# Binder replacements against a histidine kinase/HSP90-like ATPase domain

The target is the histidine kinase/HSP90-like ATPase domain-containing protein from Chloroflexus.

Target sequence: MKHIQTQKITVSNDADLILLRQILRQSTRTMGFSPAKQARITAAISEVLRACIAHFCTNDVSIHCEDNNHTHALVIECDTDGETYHRVANQPSVQTAYQLIDDVKVKSSPFGYHIEFRIGVA

Starting minibinder: MRVILQTLAPDGDPEDPSDWDPRIVPEEEADDIVEQLVESGEIDRYRILYLDDDGEIYIFEYYSYANGRFRLVALLDPETGRPTPIQ

Predicted complex (target, then binder):
Amino acid sequence: MKHIQTQKITVSNDADLILLRQILRQSTRTMGFSPAKQARITAAISEVLRACIAHFCTNDVSIHCEDNNHTHALVIECDTDGETYHRVANQPSVQTAYQLIDDVKVKSSPFGYHIEFRIGVA
Amino acid sequence: MRVILQTLAPDGDPEDPSDWDPRIVPEEEADDIVEQLVESGEIDRYRILYLDDDGEIYIFEYYSYANGRFRLVALLDPETGRPTPIQ
């Protein structure tokens, strides 16, 4: 099983989305996801972040893998402000994006919301 | 039902997966979105990934613009991403 180094990116505009897409494609390929799952993960995360930047939100995104005795997963974490989170979460395309991901967890934080996307390589 | 619509700019590299810009759109709106992007000069190729009820990709169509129209040039294998040419 291949691992990735933790990568961090700030996403605030269309150019940043291009870089995010490159990181997602490379990370999912390196971890051994099928081509279909690589495309699905990239589309889902890109849709969420596109919706966020449409509201002029800057998002800190962290991408890493977790590997232990019984899990091997890609973990993507986003920090976003509360106003953006509420406007974005109700969009049908974003709801579809959440459904394409195995596990999505959302926690409030002092500065807004922390969203965790977890996808098993299986 | 929604689909993943992947578009490629005229200067994009079709062999670079990251050059394809993905969007999640209603299936019934995909043709209109593509037409608008072609008219504005923003794309000349697109792919449509159809999703089943479980979110798995089951049809993967590739379209290219030539001679004033889009034509289906390949069906791609969802598992491998490899093309099966259209006769």

All structures and outcomes here are a model's predictions, untested by experiment.

## V38A

Problem: Binder V38, in helix 1, makes no lasting contact with the target. What does shortening it to alanine do?

Solution: The mutant is less likely to bind, by the model, and is dropped. A38 makes no lasting contact either, but binder S18 and W20 lose their backbone hydrogen bonds to target R21. Valine may support the fold that positions their loop.

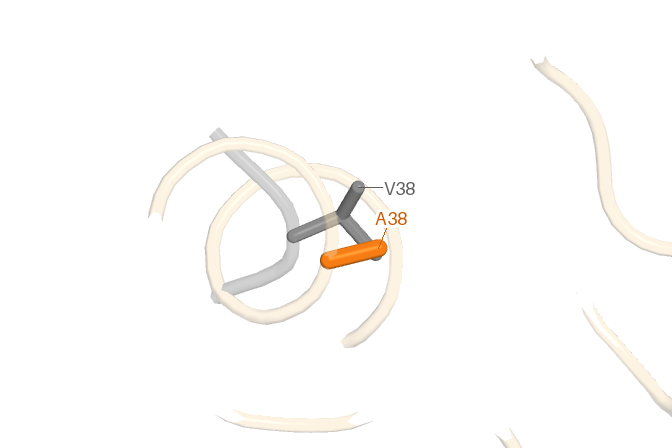
V38A, with no target residue near enough to draw; close-ups show old side chains in gray, new ones in orange and target residues in blue. Throughout, dashed lines are the polar contacts of just the one model drawn; the description keeps to bonds found in a majority of the models.

## L51M

Problem: Binder L51, in strand 3, rests against target L100. How does methionine compare?

Solution: The model finds binding about as likely, so leucine stays. M51 also touches L100, suggesting that either sizeable nonpolar side chain can cover it.

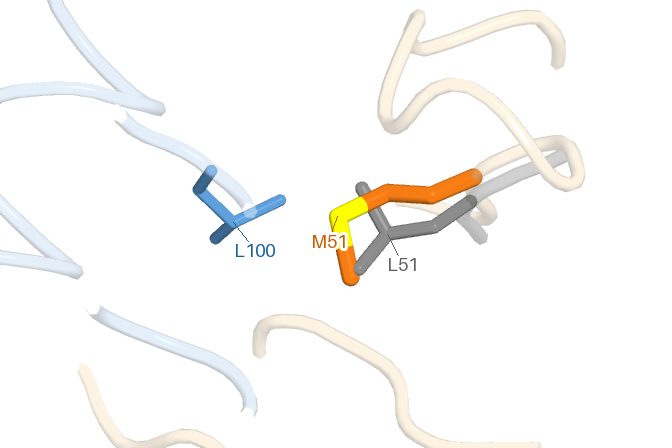
L51M beside target L100.

## S18Y

Problem: Binder loop residue S18 touches target Q22 and makes a backbone hydrogen bond with target R21. What happens with tyrosine?

Solution: Binding becomes far less likely, by the model, and serine stays. The mutant cannot be placed reliably on the target. Perhaps the large ring crowds a loop that must approach closely.

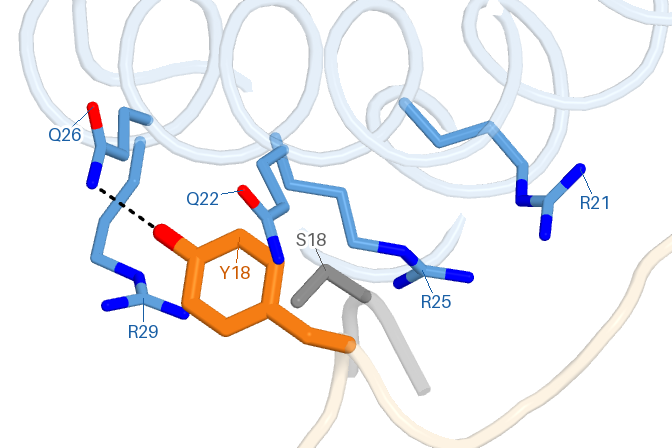
S18Y with target R21, Q22, R25, Q26 and R29.

## L51A

Problem: What follows when binder L51, the strand 3 partner of target L100, becomes alanine?

Solution: By the model, this mutant is far less likely to bind, and it is discarded. A51 has no stable target contact. A methyl group probably cannot span the gap that leucine and methionine fill.

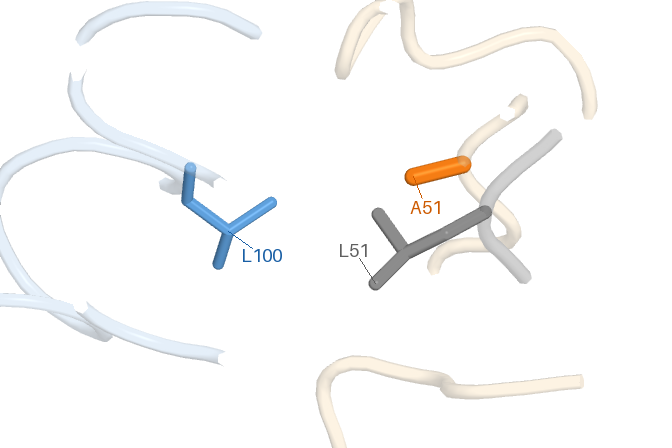
L51A beside target L100.

## G55E

Problem: Binder G55 lies in a loop and forms a backbone hydrogen bond with target R40. How does glutamate fare?

Solution: The model rates binding far less likely, so glycine remains. No dependable arrangement of the complex emerges. Although an acid might attract arginine, the loop may need glycine's small size or backbone freedom.

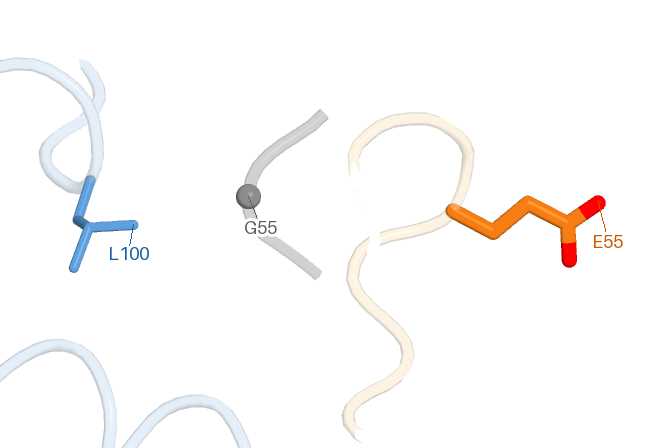
G55E with target L100.

## L51Q

Problem: Glutamine is about as long as methionine, but polar. What does it do in place of binder L51, against target L100?

Solution: It leaves the design far less likely to bind, by the model, and is rejected. The binder's placement is uncertain. Together with methionine and alanine, this suggests that the position needs both reach and nonpolar character.

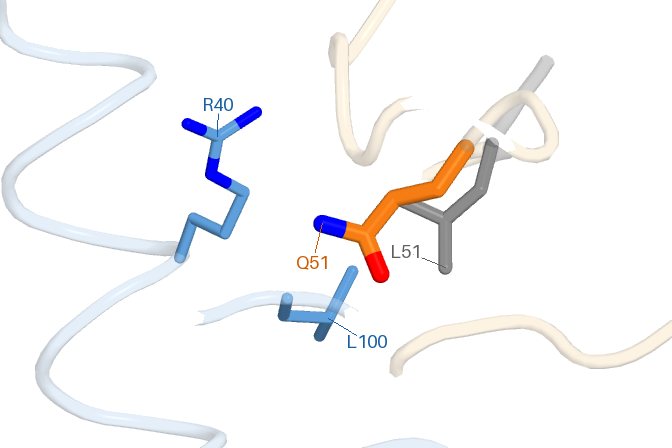
L51Q with target R40 and L100.

## I24N

Problem: Binder I24, in strand 2, lies against target E47, T96 and A97, with a backbone hydrogen bond to E47. What is the effect of asparagine?

Solution: The mutant is far less likely to bind in the model's view, and isoleucine stays. No reliable bound structure is found. An amide probably pays a price for shedding water where isoleucine packs readily.

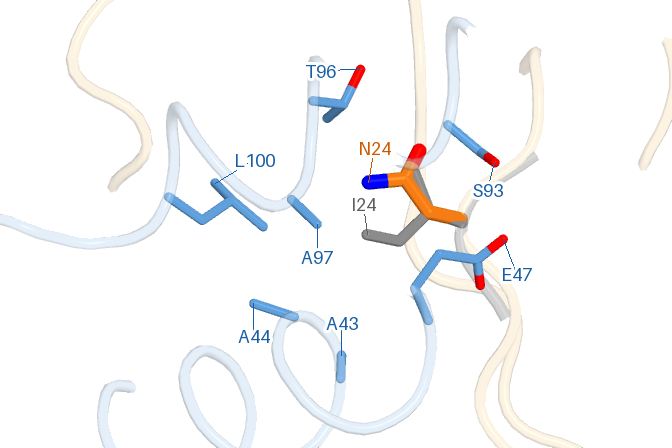
I24N with target residues including E47, T96 and A97.

## R23M

Problem: Binder R23, in strand 2, touches target R50, bringing two positive charges together. What does neutral methionine change?

Solution: By the model, binding is far less likely, so arginine is retained. The complex has no trustworthy geometry, and the original contacts do not explain why removing an apparent repulsion costs so much.

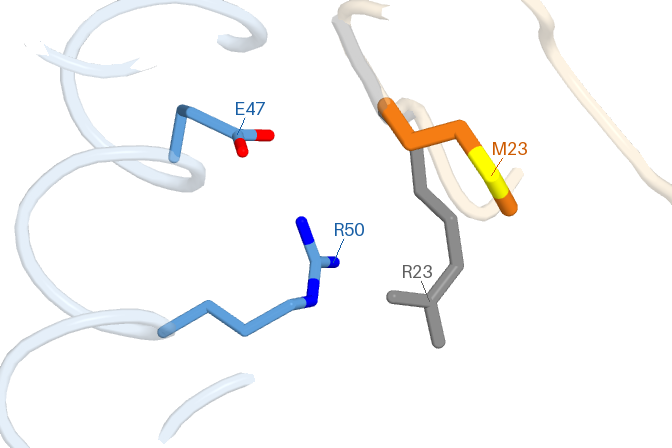
R23M with target E47 and R50.

## I24L

Problem: Binder I24 contacts target E47, T96 and A97. How does its isomer leucine compare?

Solution: Leucine makes binding far less likely, by the model, and is set aside. The binder finds no convincing position. Since leucine is also nonpolar, isoleucine's branching next to the backbone probably matters, both for fit and for holding a strand shape.

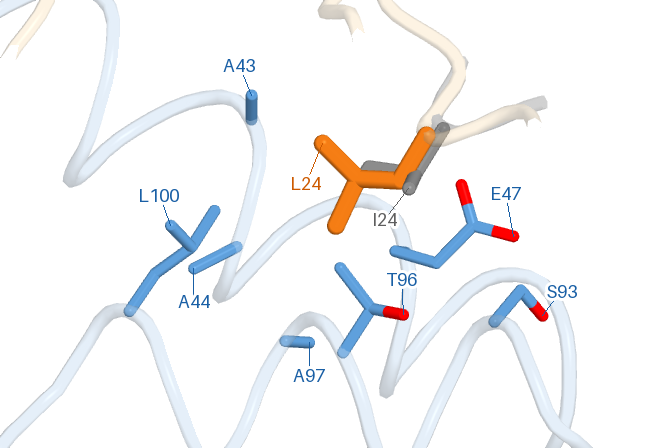
I24L with target residues including E47, T96 and A97.

## F60W

Problem: Binder F60, in strand 4, has no consistent target contact. What comes of replacing it with tryptophan?

Solution: This mutant is far more likely to bind, by the model, and becomes the best design so far. W60 lies against target P35, A36 and A39, while binder R2 gains a hydrogen bond to target T96. The larger ring appears to cover a nonpolar patch at the start of a helix, beyond phenylalanine's reach.

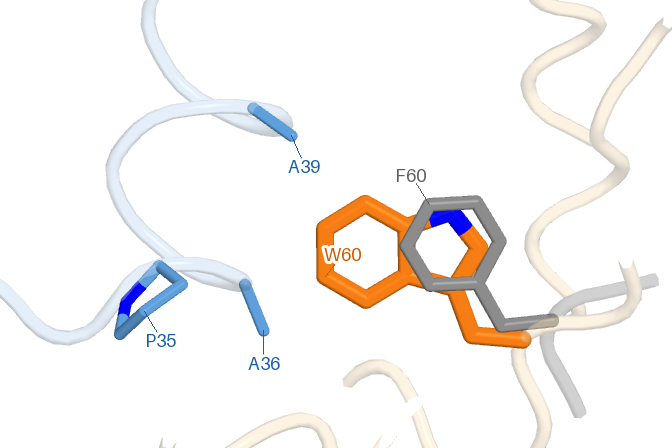
F60W with target P35, A36 and A39.

## D21N

Problem: In the F60W design, binder D21 in strand 2 forms salt bridges with target R21 and R50. What does asparagine do here?

Solution: The model judges it less likely to bind, so aspartate stays. N21 hydrogen bonds to both arginines and touches R21, while binder R2 loses its hydrogen bond to target T96. The neutral amide probably replaces the charge attraction only in part.

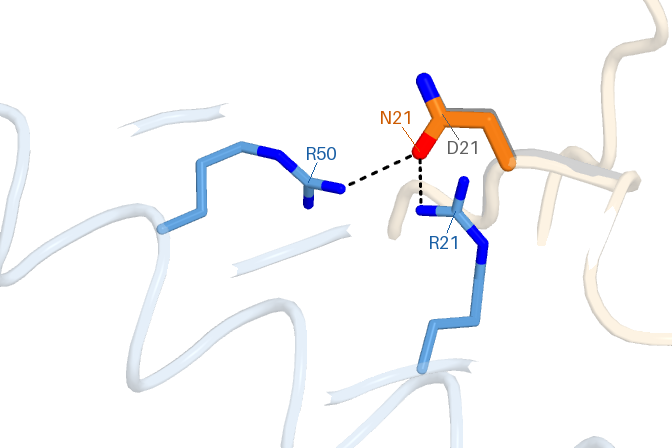
D21N with target R21 and R50.

## I4L

Problem: Binder I4, in strand 1, sits against target A43. What results from leucine?

Solution: Compared with the best design so far, it is far less likely to bind, by the model, and is dropped. Its docking is uncertain. As at binder position 24, isoleucine's particular shape may matter beyond its hydrophobicity.

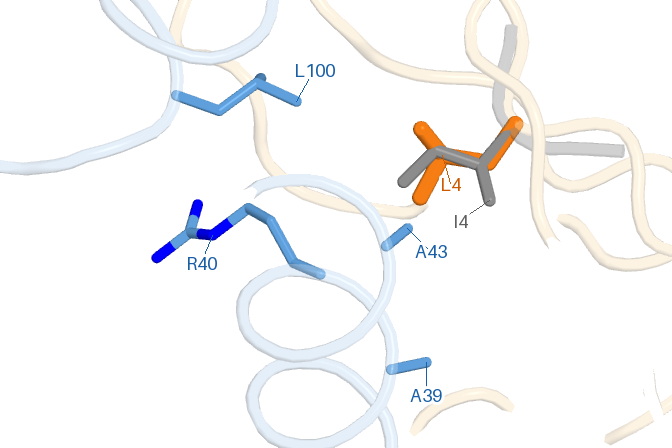
I4L with target A39, R40, A43 and L100.

## I24K

Problem: Binder I24 touches acidic E47 as well as T96 and A97 on the target. How does positively charged lysine fare?

Solution: Binding is far less likely, by the model, and I24 stays. No reliable complex forms in the prediction. Any attraction to E47 is probably outweighed by burying a charge and losing isoleucine's fit.

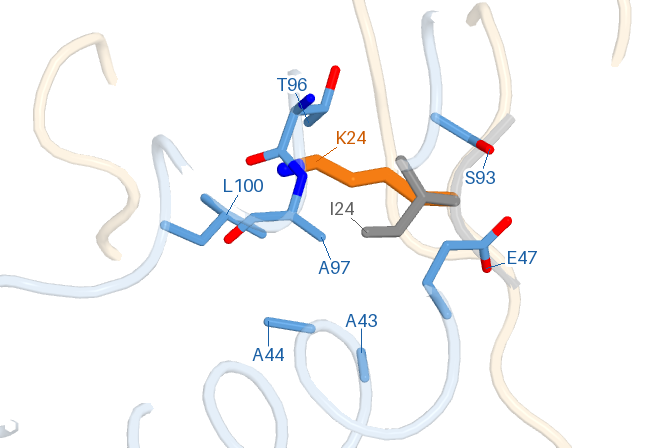
I24K with target residues including E47, T96 and A97.

## E56Q

Problem: Binder loop residue E56 makes a salt bridge with target R40. What changes with glutamine?

Solution: The mutant is about as likely to bind, by the model, so E56 remains. Q56 hydrogen bonds to R40, which apparently suffices. Binder S18 gains contact with target R21 and R25, and binder P22 with target T42, while binder R2 loses its hydrogen bond to target T96.

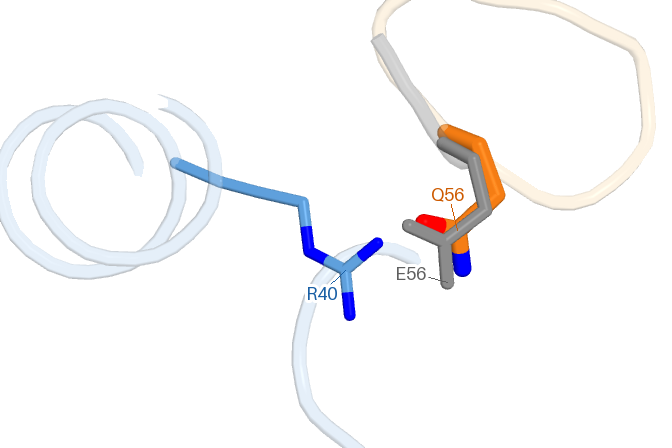
E56Q beside target R40.

## L49K

Problem: Binder L49, in strand 3, only grazes target A39. What happens with lysine?

Solution: The model makes this mutant far less likely to bind, and leucine is kept. Its position on the target is unresolved. Losing so slight a contact hardly explains this, but a charge may disturb nonpolar packing in the binder or near A39.

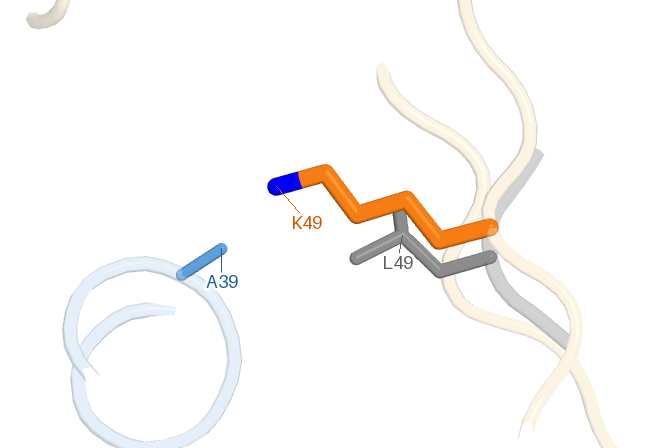
L49K beside target A39.

## E27L

Problem: Binder E27, in helix 1, has no persistent target contact. What does leucine do there?

Solution: The mutant is more likely to bind, by the model, so E27L joins F60W in the best design so far. L27 has no persistent target contact either. Binder S18 gains packing against target R21 and binder P22 against target T42, while binder R2 loses its hydrogen bond to target T96. The benefit may come through the binder's fold, though the contacts do not settle this.

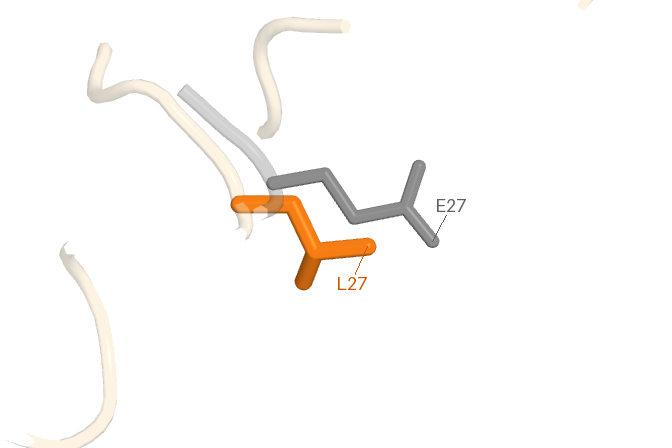
E27L, with no target residue near enough to draw.

## E56Q with E27L and F60W

Problem: With L27 in place, binder E56 still forms its salt bridge with target R40. How does glutamine compare now?

Solution: The likelihood of binding is essentially unchanged, by the model, and the replacement is not kept. Q56 again hydrogen bonds to R40, supporting the inference that a neutral polar partner is enough.

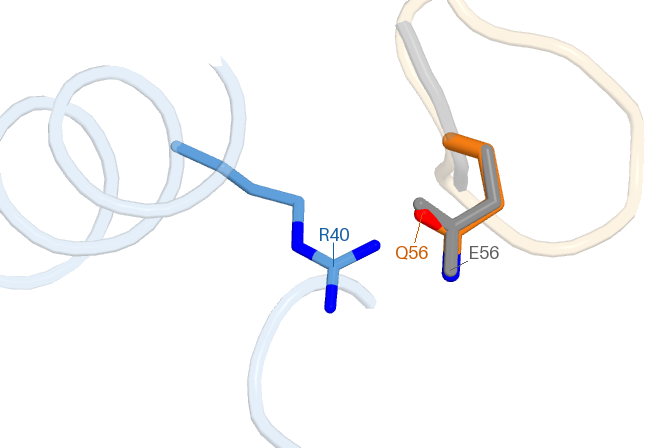
E56Q beside target R40.

## What the predictions favor

The best design overall carries E27L and F60W and is far more likely to bind than the starting design, by the model.

Final sequence: MRVILQTLAPDGDPEDPSDWDPRIVPLEEADDIVEQLVESGEIDRYRILYLDDDGEIYIWEYYSYANGRFRLVALLDPETGRPTPIQ

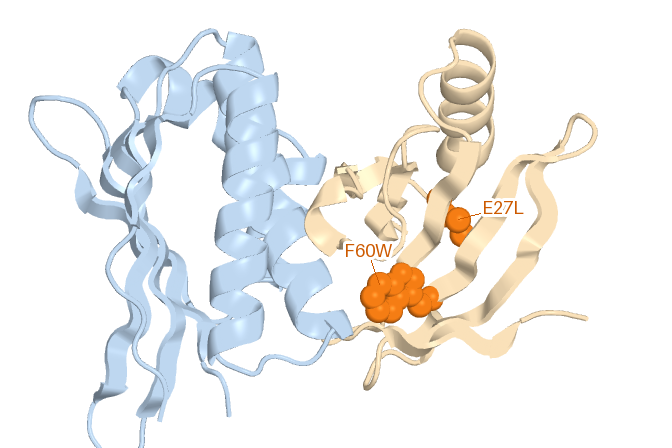
The final complex, with the target pale blue, the binder pale orange and the side chains from E27L and F60W as orange spheres.

The predictions favor closely fitted nonpolar side chains against the target's helices. On the binder, that means tryptophan at 60 over target P35, A36 and A39, isoleucine at 4 against target A43, isoleucine at 24 against target E47, S93, T96 and A97, and leucine or methionine at 51 against target L100.

They also favor polar partners for the target's arginines. Binder D21 does better than its amide between target R21 and R50, whereas either glutamate or glutamine at 56 serves target R40. In the final design, binder D16 also pairs with target R25. Binder S18, W20, P22, I24, G55 and P78 add backbone hydrogen bonds. Away from direct contact, leucine is preferred to glutamate at binder position 27, and valine to alanine at 38.

The binder replacements that the predictions advise against are tyrosine at 18, glutamate at 55, methionine at 23, lysine at 49, a short or polar side chain at 51, a polar or charged one at 24, and even leucine in place of I4 or I24.